# Side-chain requirements of a minibinder against a phage head-tail adapter protein

The starting design was a 72-residue helical minibinder that lay with its first helix across the strands and loops of the target, a phage head-tail adapter protein. No binding was measured; all structures and outcomes described here were computational predictions.

Target sequence: MALKAYRETLNDGFLQYGYKKTERSEEGKRIGEKFHEEGKLAYKVMSLRDSDYKVVGVLTTGLDVKVKTLYPPSFRKINKNKLKVLIDGIEYDVIKADHDSNKQYLFFYLQQAVKSRE

Starting binder sequence: HLTSEERRERFIREMLARYYFNPLGKLERMKFELEELMEQSDGEDRKRYKFMYDSVKSIYDAYLRIYDRLKQ

Predicted starting complex, target first:
Amino acid sequence: MALKAYRETLNDGFLQYGYKKTERSEEGKRIGEKFHEEGKLAYKVMSLRDSDYKVVGVLTTGLDVKVKTLYPPSFRKINKNKLKVLIDGIEYDVIKADHDSNKQYLFFYLQQAVKSRE
Amino acid sequence: HLTSEERRERFIREMLARYYFNPLGKLERMKFELEELMEQSDGEDRKRYKFMYDSVKSIYDAYLRIYDRLKQ
């Protein structure tokens, strides 16, 4: 009997997900932000379809990449507010983190965070 | 345009990376399944699942480190 639990082909690499956290000097001054990894996941890049743009509420802009991963059990309990994803050192904002009905797979809808202050 | 030697070296690195990458998918699945079993268990069953989880995670972490270095 084949279990429906897993897709075997998440083979595009590993991503990191987590949060940006404010760094402060010894005097309490804000000096920047640092990525704090919550976890790592094997991923597969998904083809973007018209329905994906509707999911994120934009026509053709703002959605750069969609990836599929396994759903880690700890993901049920994390704070999903302002979640970030790193792929090959490139930071993405998580526009939406969606899942299938059985929480076997996680889908990240990502926008590259290149518009930070210069 | 790669030279013949550069093509061989790249091929070997990709084969090694694949060798270490291929188990990572299964290890990741096992790690998450064991984490789920731990959350649903108590007492001695939970302790057994934690031991299995820690063991799988140790292997997973080692292979991921090697894979990352091969992909540099």

At one end of the interface, binder Phe21 and Leu24 gathered around target Phe14, joined by Tyr60, Leu64 and Tyr67 from the second helix. In the middle, binder Glu28 hydrogen-bonded to the backbone of target Ala42, and binder Phe32 rested on target Leu41, Leu70, Pro72 and Pro73. At the far end, binder Glu36 and Glu39 formed salt bridges with target Arg76. Each step was compared with its parent, the best design up to that point.

## 1. Glu35→Ser/Tyr60→Phe

Glu35→Ser/Tyr60→Phe in the binder was expected to lower affinity for the target. Serine scarcely reached target Pro73, against which glutamate had rested, although binder Glu36 now met that proline. Phe60 preserved the contact with target Phe14. The shortening at position 35 was thus the likelier cause, but neither substitution was tested alone.

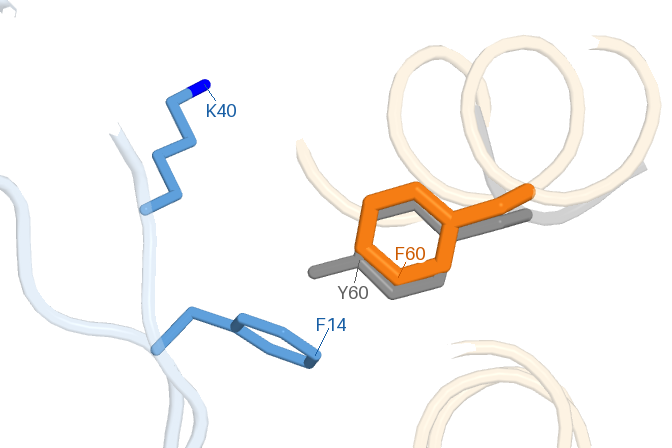
Binder Tyr60→Phe beside target Phe14 and Lys40, with the old side chain in gray, the new one in orange and target residues in blue. Only one of the repeated predictions is pictured each time, with dashes for its possible hydrogen bonds; the text goes by what most predictions agree on, which may be fewer bonds.

## 2. Glu5→Ala/Arg29→Gln

The next step was Glu5→Ala/Arg29→Gln. Relative to the parent, predicted affinity was neither raised nor lowered. Position 5 had no stable target contact in either form. Gln29 exchanged arginine's contact with target Tyr6 and salt bridge to Glu8 for packing against Leu70, while binder Tyr67 left target Phe14. The salt bridge appeared dispensable, but the parent was retained.

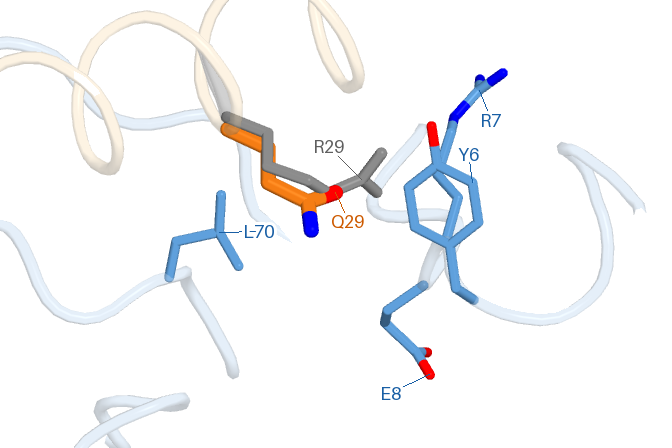
Binder Arg29→Gln with target Tyr6, Arg7, Glu8 and Leu70.

## 3. Glu35→Arg/Glu39→Asp

The Glu35→Arg/Glu39→Asp variant was predicted to be a weaker binder than the parent. Arg35 still lay against target Pro73, but the shorter Asp39 lost the salt bridge to target Arg76. Either that loss or the charge reversal at position 35 could have been responsible.

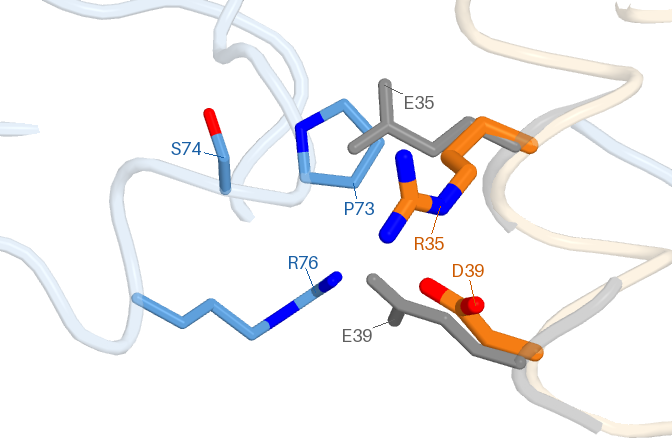
Binder Glu35→Arg/Glu39→Asp with target Pro73, Ser74 and Arg76.

## 4. Glu35→Arg

When Glu35→Arg was made alone, modelled binding went down. Both side chains met target Pro73, so the contacts did not explain the decline. A positive charge may have been unfavorable here, in the vicinity of target Arg76.

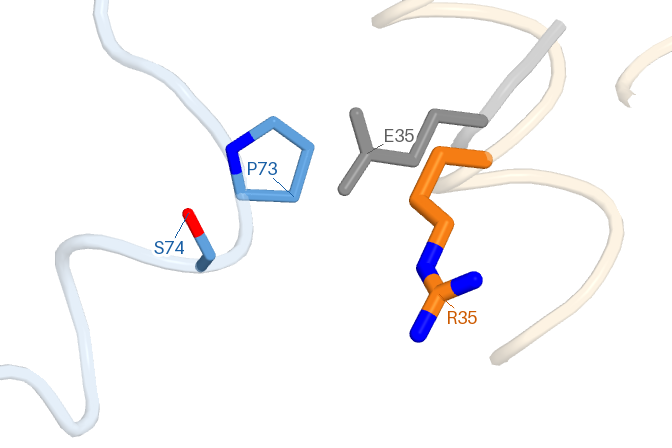
Binder Glu35→Arg with target Pro73 and Ser74.

## 5. Glu28→Arg/Phe32→Asp

With Glu28→Arg/Phe32→Asp, the binder was predicted to hold the target far less firmly. It could no longer be placed reliably, leaving its new contacts unknown. In the parent, Glu28 had bonded to the backbone of target Ala42, and Phe32 had covered a leucine and proline patch where a carboxylate would probably be costly to bury.

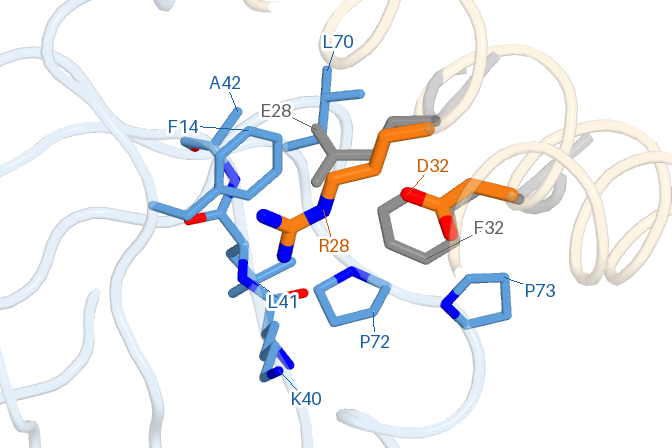
Binder Glu28→Arg/Phe32→Asp laid onto the parent's pose, with target Leu41, Ala42, Leu70, Pro72 and Pro73.

## 6. Phe32→Val

Phe32→Val was expected to lower affinity sharply, and again no dependable binding arrangement emerged. Because valine is also nonpolar, hydrophobicity alone seemed insufficient. Spanning target Leu41, Leu70, Pro72 and Pro73 probably required the reach and broad face of the ring.

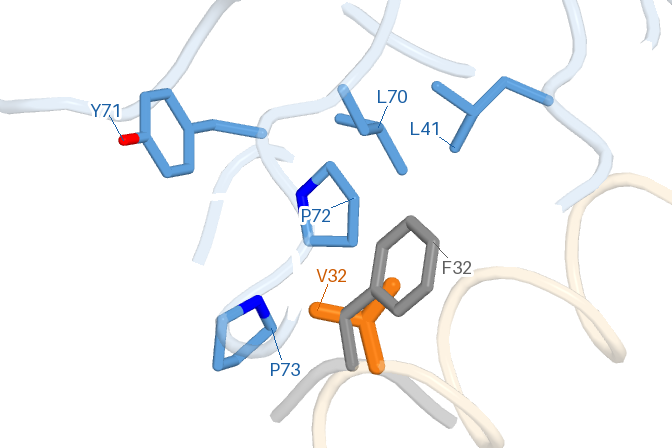
Binder Phe32→Val with target Leu41, Leu70, Tyr71, Pro72 and Pro73.

## 7. Glu36→Arg

The following substitution was Glu36→Arg. Relative to the parent, computed affinity was raised. The salt bridge to target Arg76 gave way to packing against Pro73 and hydrogen bonds to the backbone of Tyr71 and Lys103. Arginine's long chain and donor groups suit exposed backbone carbonyls, although the gain could also have come from removing glutamate. This variant became the parent.

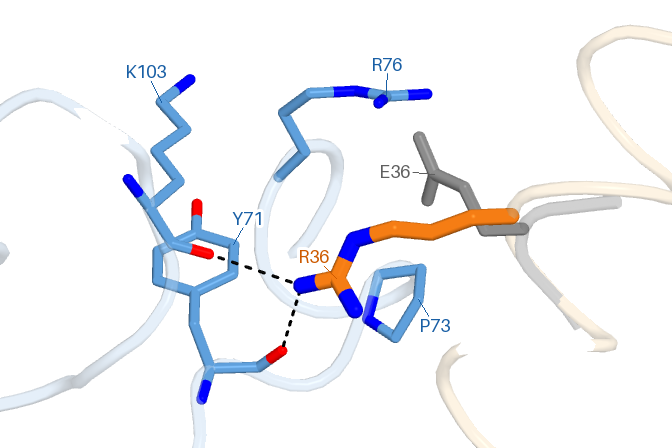
Binder Glu36→Arg with target Tyr71, Pro73, Arg76 and Lys103.

## 8. Phe21→Met/Glu28→Gln

The Phe21→Met/Glu28→Gln variant was modelled as a stronger binder than the parent. Met21 preserved the contacts with target Asn11, Gly13 and Phe14. Gln28 kept those with target Ala42 and Leu70, adding a hydrogen bond to the Lys40 backbone and packing against Leu41. Elsewhere, binder Arg29 bonded to target Tyr105, and binder Phe32 reached target Tyr71.

Unlike a carboxylate, an amide both donates and accepts hydrogen bonds, which plausibly suited the backbone of this target strand. The substitutions were not separated, however, and both were carried forward.

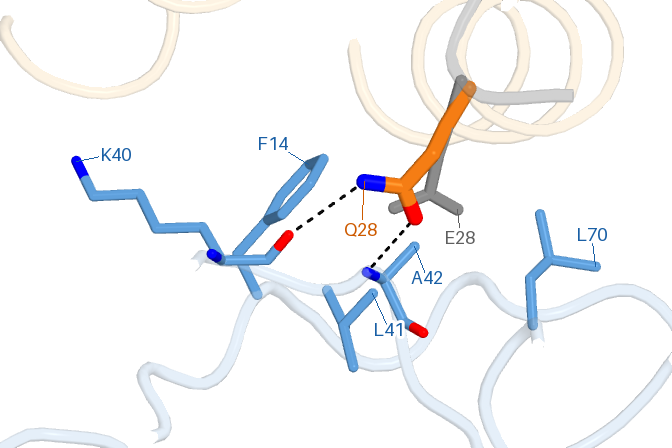
Binder Glu28→Gln with target Lys40, Leu41, Ala42 and Leu70.

## 9. Glu33→His/Arg36→Trp

When Glu33→His/Arg36→Trp was introduced, predicted binding stayed about level. Position 33 made no lasting target contact before or after. Trp36 lost arginine's backbone hydrogen bonds and only grazed target Pro73 and Arg76, suggesting that those bonds were not essential. Neither substitution was kept.

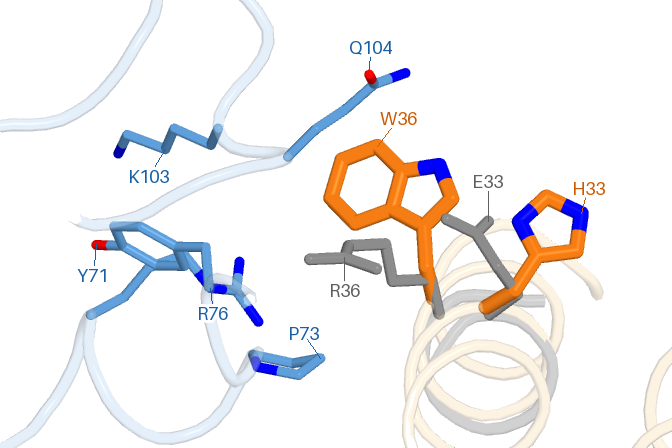
Binder Glu33→His/Arg36→Trp with target Tyr71, Pro73, Arg76 and Lys103.

## 10. Gly25→Leu

With Gly25→Leu, the binder was expected to hold the target about as firmly as before. Glycine had only brushed target Ala42 and Leu70, whereas leucine settled against Leu10 and Leu70. Binder Arg29 lost its hydrogen bond to target Tyr105, perhaps offsetting the added packing. There was evidently room for a side chain, but the parent was unchanged.

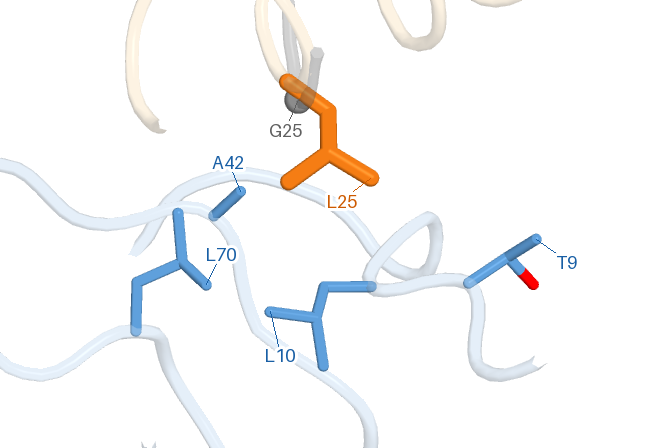
Binder Gly25→Leu with target Thr9, Leu10, Ala42 and Leu70.

## 11. Arg36→Met

Arg36→Met was expected to leave affinity intact. Methionine lay against target Pro73 and Arg76 without bonding to the backbone. Together with the tryptophan result, this suggested that step 7 owed more to removing glutamate than to arginine's particular hydrogen bonds. Arg36 remained in the parent.

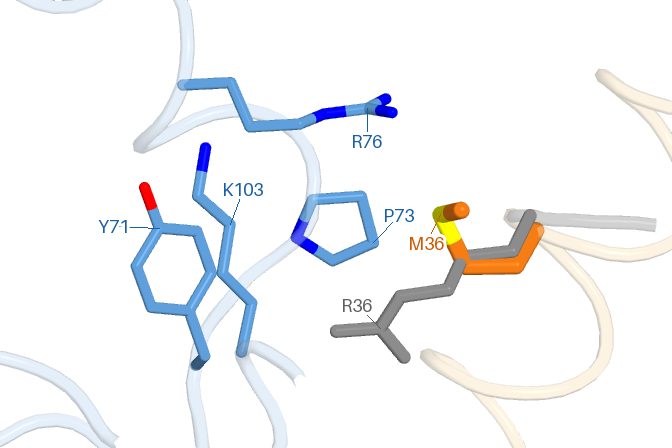
Binder Arg36→Met with target Tyr71, Pro73, Arg76 and Lys103.

## 12. Gln28→Met/Arg36→Tyr

This step introduced Gln28→Met/Arg36→Tyr. Relative to the parent, predicted affinity was greatly lowered. Met28 touched target Leu41, Ala42 and Leu70 but lacked glutamine's backbone hydrogen bonds. Tyr36 also lost its predecessor's bonds and made only marginal contact with target Pro73. The earlier tolerance at position 36 pointed to position 28 as the cause, without proving it.

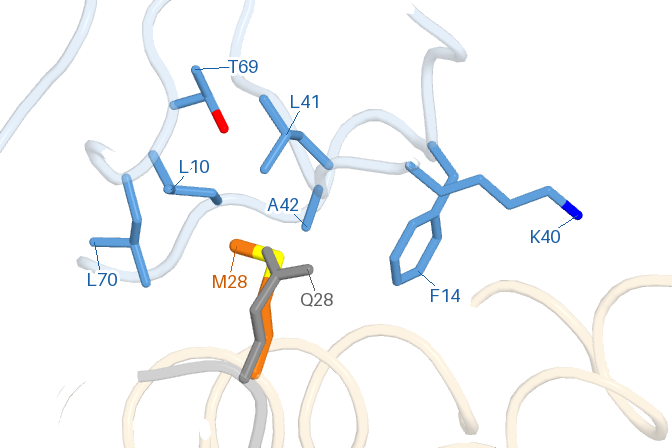
Binder Gln28→Met with target Lys40, Leu41, Ala42 and Leu70.

## 13. Gly25→Glu/Gln28→Phe

The Gly25→Glu/Gln28→Phe variant was computed to be a weaker binder than the parent. Glu25 met target Thr9 and Leu10 and bonded to the Leu10 backbone, while Phe28 covered target Leu41, Ala42 and Leu70 without hydrogen bonding. Binder Arg29 gained contact with target Leu10, and binder Glu39 replaced Arg36 against target Pro73. The added contacts apparently did not compensate for the missing amide.

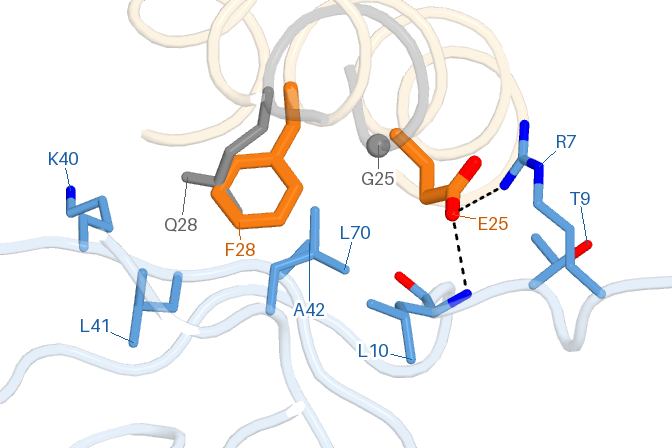
Binder Gly25→Glu/Gln28→Phe with target Thr9, Leu10, Leu41, Ala42 and Leu70.

## 14. Met21→Gln/Gln28→Tyr

When Met21→Gln/Gln28→Tyr was made, predicted binding fell steeply, and the binder's position became too uncertain to assign contacts. A polar group beside target Phe14 and a bulky ring at the Lys40 to Ala42 backbone were both plausible liabilities.

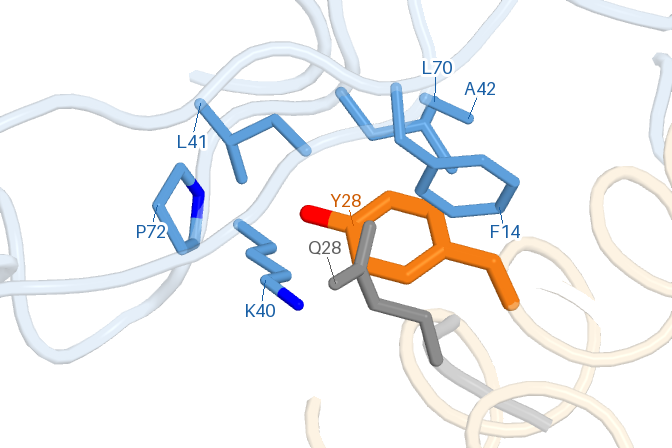
Binder Gln28→Tyr with target Phe14, Lys40, Leu41, Ala42 and Leu70.

## 15. Met21→Leu/Gln28→Leu

With Met21→Leu/Gln28→Leu, the modelled binder held the target far less firmly. Leu21 maintained the contacts with target Asn11, Gly13 and Phe14, although binder Tyr67 slipped off that ring. Leu28 still met target Leu41 and Leu70 but could not bond to the backbone. Loss of Gln28 was common to steps 12 through 15, making it the simplest explanation for their declines.

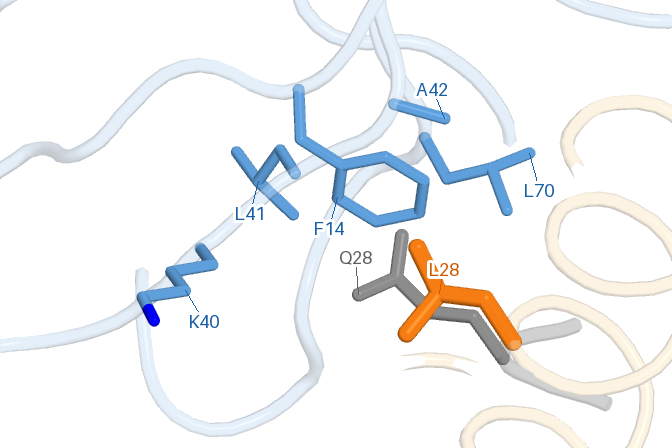
Binder Gln28→Leu with target Lys40, Leu41, Ala42 and Leu70.

## 16. Gly25→Asn/Asp68→Glu

Gly25→Asn/Asp68→Glu was expected to raise affinity for the target. Where glycine had made little contact, Asn25 rested against target Leu10 and hydrogen-bonded to its backbone and to Asn11. Binder Asn22 also gained a bond to target Asn11, while Glu68 preserved aspartate's salt bridge to target Lys40. The new bonds to the loop were the likelier source of the gain, although Gly25→Asn was not isolated. Both substitutions were kept.

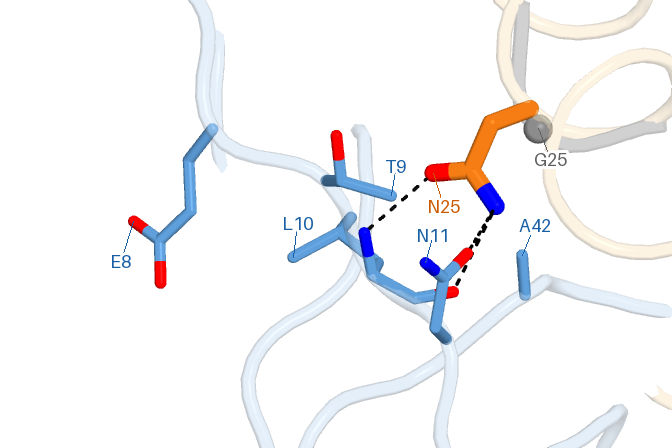
Binder Gly25→Asn with target Thr9, Leu10 and Asn11.

## The final design and the target's preferences

The best design carried Phe21→Met/Gly25→Asn/Glu28→Gln/Glu36→Arg/Asp68→Glu. It was predicted to bind far better than the starting design, with a confidently modelled interface.

Final binder sequence: HLTSEERRERFIREMLARYYMNPLNKLQRMKFELERLMEQSDGEDRKRYKFMYDSVKSIYDAYLRIYERLKQ

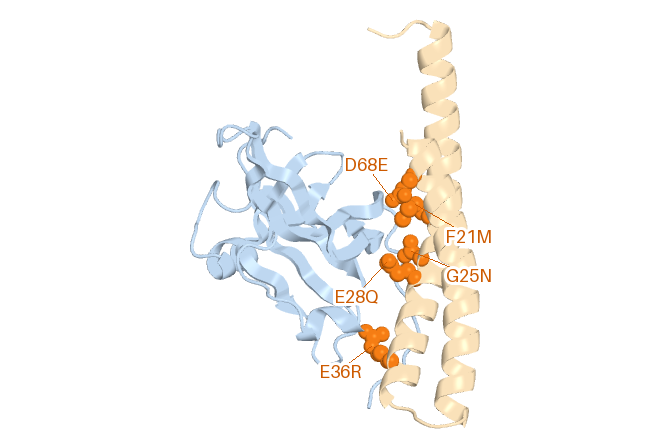
The final complex, with the target in pale blue, the binder in pale orange and side chains that differ from the start as orange spheres.

The predictions favored an interface centered on binder positions 32 and 28: a phenylalanine ring over the target's leucine and proline patch, and a glutamine amide paired with the backbone of target Lys40 and Ala42. Around this center, the favored design enclosed target Phe14 with nonpolar or aromatic side chains at positions 21, 24, 60, 64 and 67, and offered asparagines at 22 and 25 to the target's Leu10 and Asn11 loop. It also placed glutamates at 35, 39 and 68 against target Pro73, Arg76 and Lys40, respectively. Position 36 was more permissive, accepting arginine, methionine or tryptophan.

The predictions argued against a small side chain at binder position 32, arginine at 35 and glutamate at 36. They also disfavored trading the amide at 28 for hydrophobic or aromatic bulk, a consistent pattern although one seen only in paired substitutions.